The target is an SRPBCC family protein from an Acidimicrobiales bacterium.

Target sequence: MPDQIVVERSQHISAAPADVFAHVVDLTKWGQWSPWDSKDPNMQKTFTGDAGTVGSGYSWVGNRNVGEGRMTITDVDAPNRVTIDLEFLKPFKDHSVSELSVAQSGDGSQVTWKMITENTLMKKFMGIFKSLDKMVGPDFEKGLAGLKRITEA

Starting minibinder sequence: SYVEELEQLLEFAKLLLEEPEYLNFAINEDLDPNSPKFKKKYRKHKKKFKEIVKEVKEELKKQ

Co-folded model of the target and the binder:
Amino acid sequence: MPDQIVVERSQHISAAPADVFAHVVDLTKWGQWSPWDSKDPNMQKTFTGDAGTVGSGYSWVGNRNVGEGRMTITDVDAPNRVTIDLEFLKPFKDHSVSELSVAQSGDGSQVTWKMITENTLMKKFMGIFKSLDKMVGPDFEKGLAGLKRITEA
Amino acid sequence: SYVEELEQLLEFAKLLLEEPEYLNFAINEDLDPNSPKFKKKYRKHKKKFKEIVKEVKEELKKQ
């Protein structure tokens, strides 16, 4: 098995799982809460397929801060889980799998954002400067906080 | 492949030397490239970028 890195963050949200999941499974709604839109406000976005379904996708072409890549939904277990294949094309090729899970928790939801990726030579190099957990984890935290704000409002 | 990973690493290390602003991508920060903080951080890591270029070039010759 290849050497892997896992990054995971969770957030409690005082909203029903179905309401939270609706913003996660529909890639066209990610701009309302995702942590990455502010890094390139001129980023070109392309959406394909039927929103919220397996095979639906989102492609971006942006500046040096966001690069170029594509997300594809590969599995949906509504209203509890979506699995997303993530391909980066620029500045270098990379691949990861993200899973966003929504579980009933009291009167609300416990939301978990998990990413799994290979610990490639590039990632080992970048890890000299900052671990992938420290690099990506705060973005996950920011995104989950954004999701909390828009779903609790 | 191993060779493709080496080639990508070489190209990115070279990019960091040629276009310092890509440091922001490498460490996922949005520092002003003209700021003292950015310049200090870049200067600290520049030696390592040069070492990686040298090491990867030598490793590629072995392939």

The structures and binding effects described here, however plausible, were computed rather than measured.

## Design 1: N28E and F49K

Binder loop residue N28 hydrogen-bonded to the target's K39, D139 and M135 backbone, while F49, in helix 3, lay against target F125 and F129. With N28E and F49K, the complex was predicted to be far less stable. No reliable binding pose emerged. Disrupted hydrogen bonds or a charge beside aromatic rings could each have been responsible, and the starting design remained the incumbent.

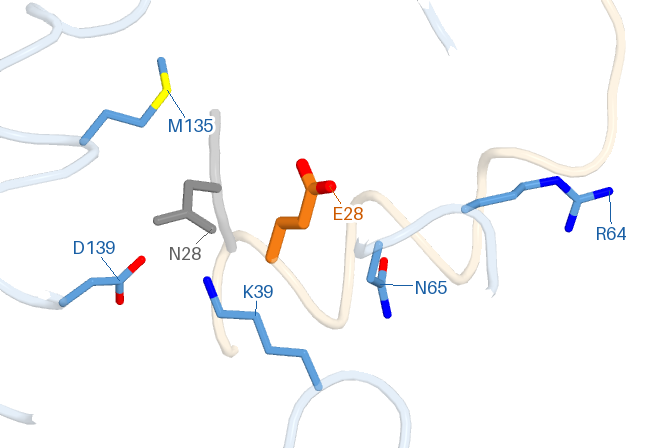
N28E overlaid on the earlier pose near target K39, R64, N65, M135 and D139, with the old side chain gray, the new one orange and target residues blue. These views use one predicted model apiece and draw its polar contacts as dashes; only those that persist from model to model count as bonds in the text.

## Design 2: L9K and K48P

In the binder, L9 of helix 1 touched target F125, and K48 of helix 3 grazed target I128. Incorporating L9K and K48P sharply reduced predicted affinity. The binder could not be placed with confidence. Lysine probably suited the oily contact poorly, and proline may have broken the helix.

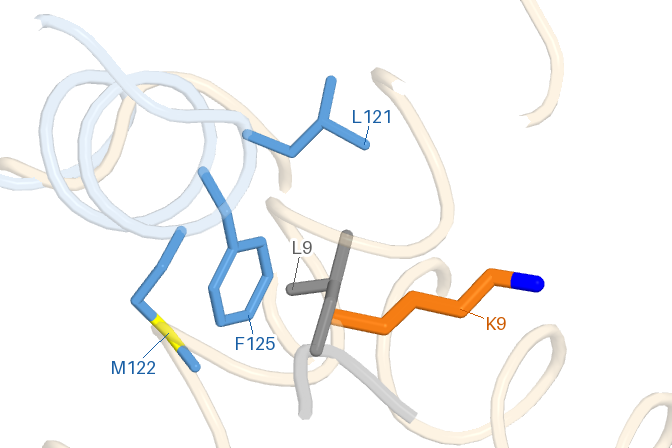
L9K overlaid on the earlier pose, near target L121, M122 and F125.

## Design 3: E5R

The binder's E5, in helix 1, rested against target T120 and L121 and hydrogen-bonded to the L121 backbone. The binder was modified through E5R alone, and its predicted affinity fell steeply. No dependable pose remained. Glutamate can accept a hydrogen bond from a backbone amide, a role arginine presumably could not fill.

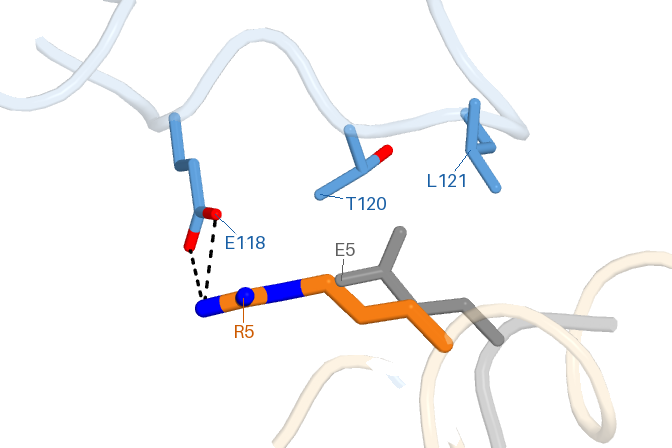
E5R beside target E118, T120 and L121.

## Design 4: E19A

Binder loop residue E19 formed a salt bridge with target R64. Introducing E19A brought a decline in predicted binding. Alanine made no lasting contact, and the binder's E21 lost its own bridge to R64, suggesting that the two acids held the arginine together.

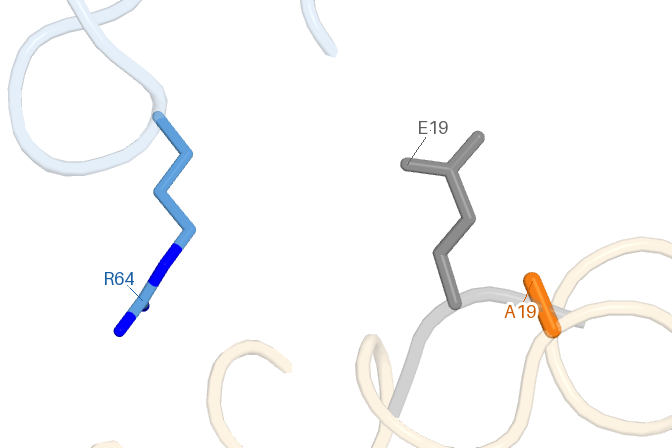
E19A beside target R64.

## Design 5: I27D and F49Y

The binder's I27, in helix 2, touched target F129 and made a backbone hydrogen bond with target K130, while F49 met target F125 and F129. Introducing I27D and F49Y raised predicted binding, and this design became the incumbent.

D27 kept the hydrogen bond but left F129, and Y49 retained both aromatic contacts. Aspartate may have suited the positive charge of K130, while tyrosine added polarity without sacrificing the ring. Neither mutation could be credited alone.

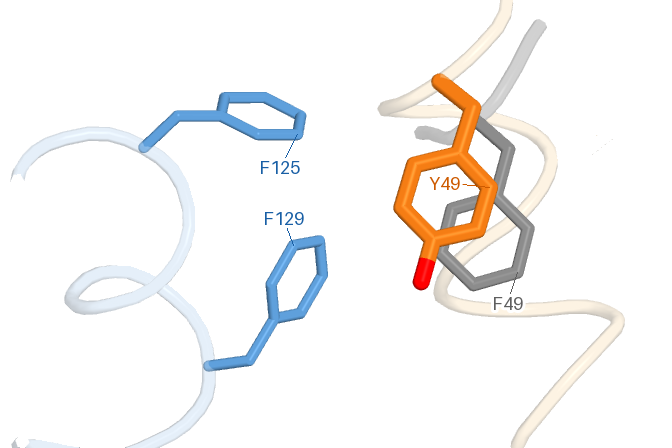
F49Y beside target F125 and F129.

## Design 6: E5L

The incumbent's E5 still held target T120 and L121, but sat near the like charge of target E118. As a result of E5L, much of the predicted affinity was lost. The pose became uncertain. As with arginine, losing the hydrogen-bond acceptor probably outweighed any relief from repulsion.

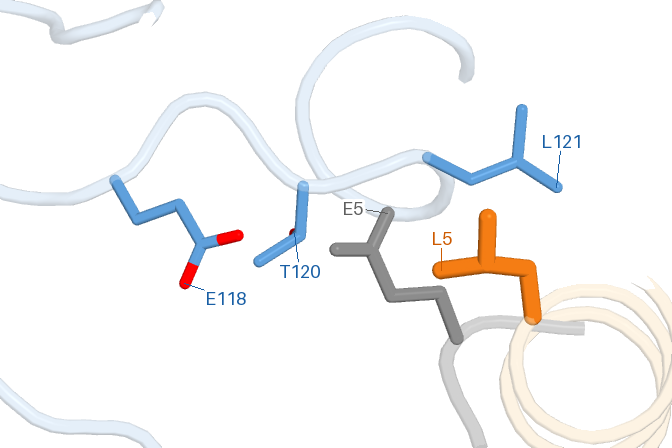
E5L beside target E118, T120 and L121.

## Design 7: N28D

The binder's N28 linked target K39, M135 and D139. Once the binder acquired N28D, the modelled complex was far less stable. D28 had no steady partner, and neighboring D27 lost its bond to target K130. Aspartate matches asparagine in size but lacks its hydrogen-bond donor, and it probably also repelled D139.

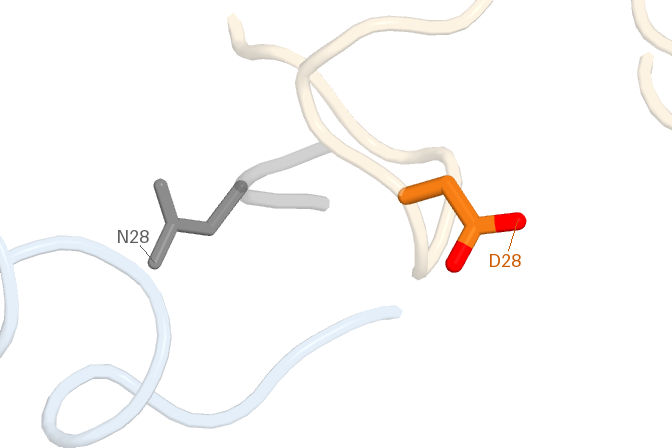
N28D, with the earlier binder overlaid on the new pose.

## Design 8: E5K and E29W

Binder E5 bonded to the target's L121 backbone, and loop residue E29 formed a salt bridge with target K130. Incorporating E5K and E29W greatly reduced predicted affinity. No trustworthy pose was found. The result fitted the earlier mutations of E5, although removing the K130 bridge may have contributed.

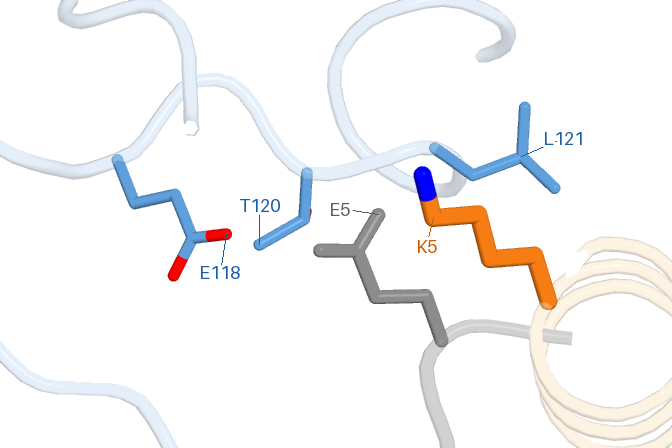
E5K beside target E118, T120 and L121.

## Design 9: N28G and H45Y

Binder N28 held its three target partners, while H45, in helix 3, leaned on target F129. When the binder was altered through N28G and H45Y, its computed affinity fell sharply. Y45 still met F129, but G28 only brushed target K39 and M135. The missing amide seemed the likelier cause, perhaps compounded by a looser loop.

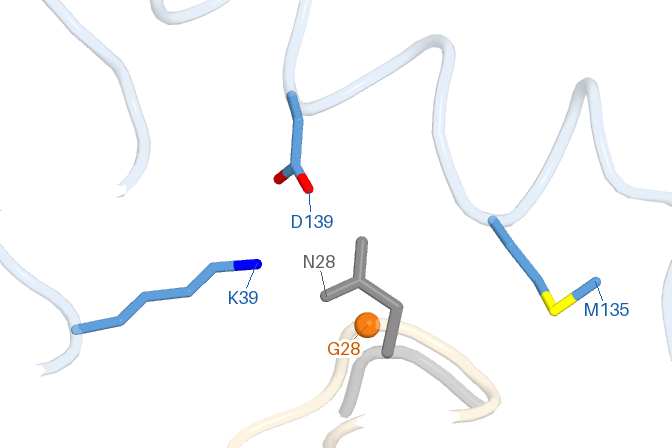
N28G with target K39, M135 and D139.

## Design 10: L16F and H45Q

In the incumbent, L16 of helix 1 touched target F92, and H45 touched target F129. Making L16F and H45Q produced essentially no shift in predicted binding, and neither was kept. F16 made no consistent contact, whereas Q45 stayed against F129. Neither original side chain appeared essential, though opposing effects could have cancelled.

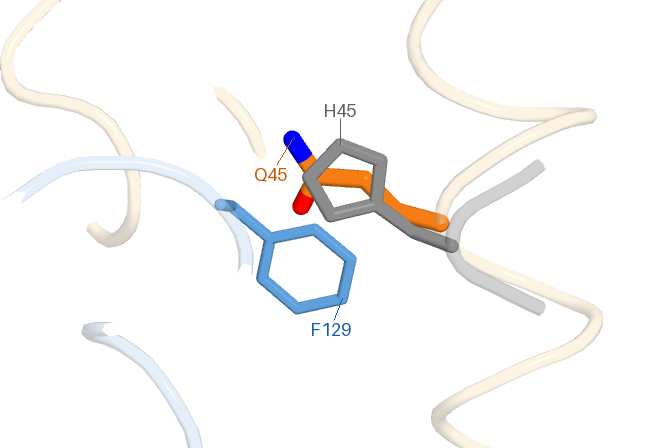
H45Q beside target F129.

## Design 11: A13V

The binder's A13, in helix 1, had no regular contact with the target. Introducing A13V raised predicted binding and gave a new incumbent. V13 reached target F125, so its two extra carbons probably filled a gap beside the ring. Nearby contacts also shifted, with binder F12 gaining target P91 and losing target M126.

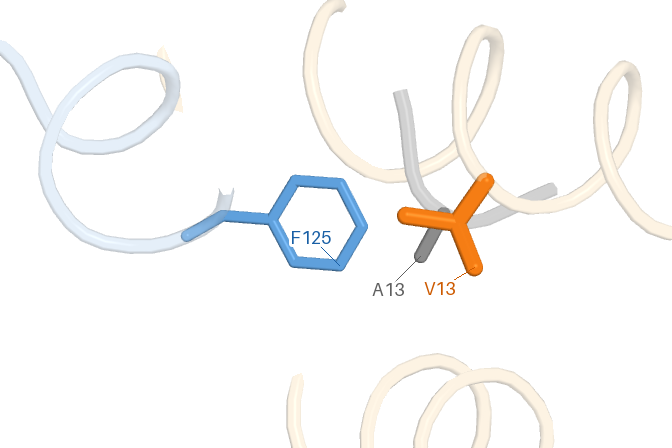
A13V beside target F125.

## Design 12: Q8M and E19D

Binder Q8, in helix 1, lay against target F92 and K93 and hydrogen-bonded to the K93 backbone, while E19 paired with target R64. As a result of Q8M and E19D, predicted affinity was gained, and both joined the incumbent.

M8 kept both neighbors without the hydrogen bond. D19 preserved the salt bridge and also nestled against R64. Methionine may have offered F92 a better nonpolar surface, or the shorter acid may have fitted R64 more snugly. Their contributions were not separated.

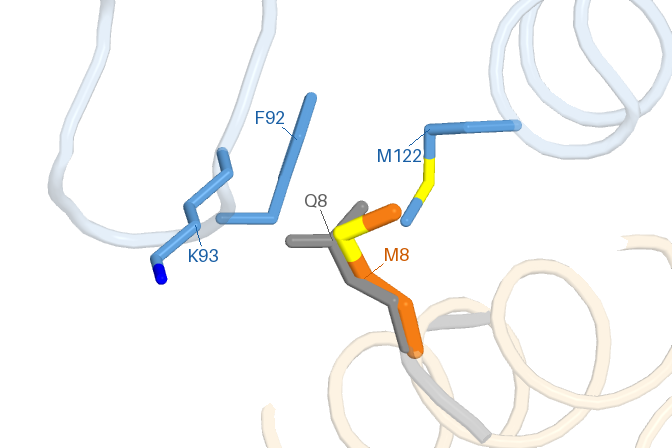
Q8M beside target F92, K93 and M122.

## Design 13: E21I and E29D

The binder's E21, in helix 2, formed a salt bridge with target R64, as E29 did with target K130. With E21I and E29D in place, the complex was expected to be much less stable. I21 still touched R64 but could not pair with its charge, and D29 lost steady contact, perhaps for lack of reach. Either missing bridge could have been costly.

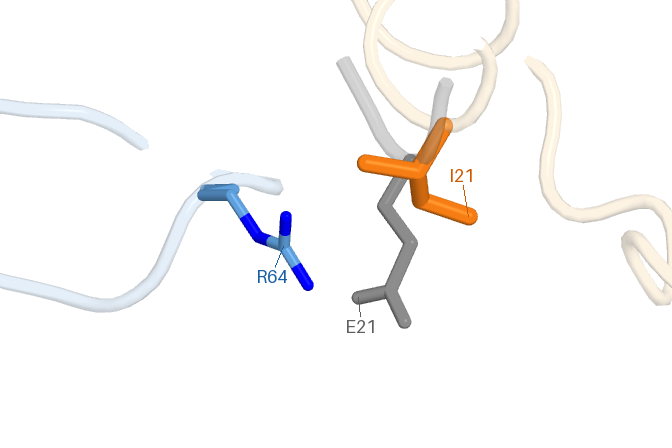
E21I beside target R64.

## Design 14: D19Q and Y49F

Binder D19 paired with target R64, and Y49 rested on target F125 and F129. Incorporating D19Q and Y49F cut predicted affinity severely. Q19 merely skimmed R64, while F49 kept both aromatic partners. As with E19A, losing the negative charge was a likely cause, but a role for the tyrosine hydroxyl could not be excluded.

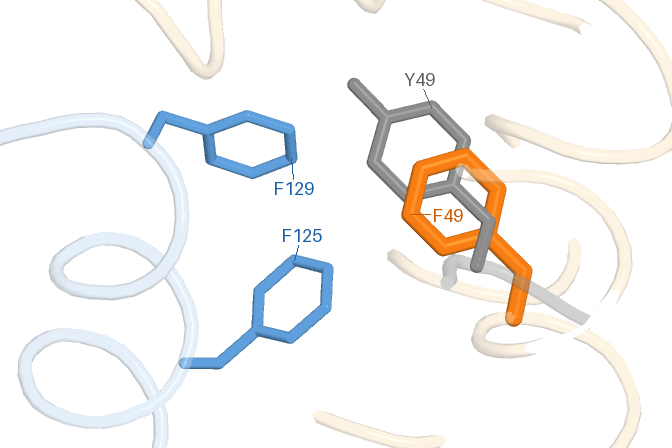
Y49F beside target F125 and F129.

## Design 15: L9Y and Y22D

The incumbent's L9 sat against target M122 and F125, and Y22, in helix 2, against target R64 and P91. The binder was changed through L9Y and Y22D, and its modelled affinity plunged. There was no reliable pose to interpret. Tyrosine may have crowded position 9, while aspartate removed a broad packing surface at 22.

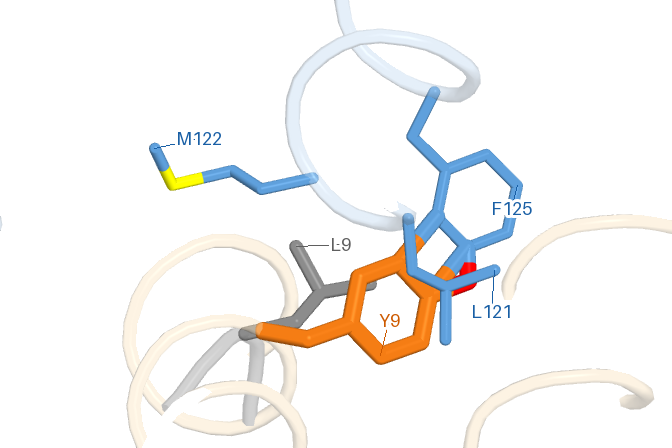
L9Y beside target L121, M122 and F125.

## Design 16: L9A and F25M

Binder L9 again met target M122 and F125, while F25, in helix 2, was tucked among target V66, F88, P91 and F92. Introducing L9A and F25M brought a large decline in predicted binding. The binder's placement was unresolved. Alanine probably left a cavity, and flexible methionine may have replaced the flat ring poorly.

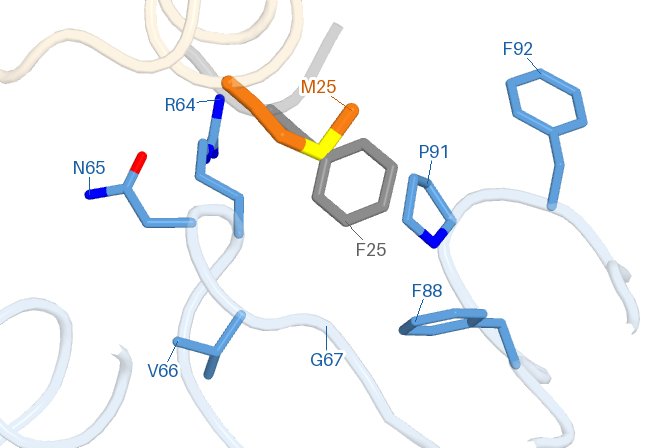
F25M among target residues including V66, F88, P91 and F92.

## What the target asked of a binder

Design 12 was the best overall. It carried Q8M, A13V, E19D, I27D and F49Y, had a confidently modelled interface, and was predicted to bind far better than the start.

Final sequence: SYVEELEMLLEFVKLLLEDPEYLNFADNEDLDPNSPKFKKKYRKHKKKYKEIVKEVKEELKKQ

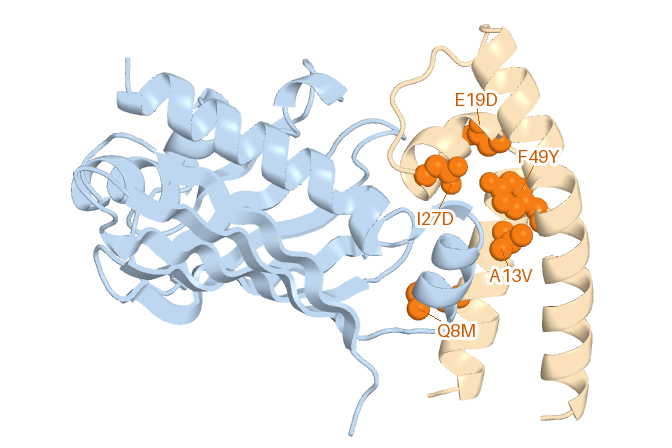
The final complex, with the target pale blue, the binder pale orange and side chains that differ from the start as orange spheres.

The predictions favored nonpolar cover for two target patches. Binder M8, F12, Y22 and F25 gathered around target P91 and F92, while binder L9, V13, Y49 and I52 met target F125, with Y49 also reaching F129. Valine beat alanine at 13, but the gains with M8, D19, D27 and Y49 came only in pairs. Binder positions 16 and 45 seemed more permissive.

Around these patches, the predictions favored precise polar partners on the binder: glutamate at 5 for the target's L121 backbone, asparagine at 28 for target K39, M135 and D139, and an acid at 19 for target R64. Paired mutations also supported keeping E21 for R64 and E29 for target K130.

The predictions argued most directly against replacing the binder's E5 or N28 or neutralizing position 19. More tentatively, they argued against changing the size or charge of L9, removing the rings at 22, 25 or 49, or putting proline in helix 3.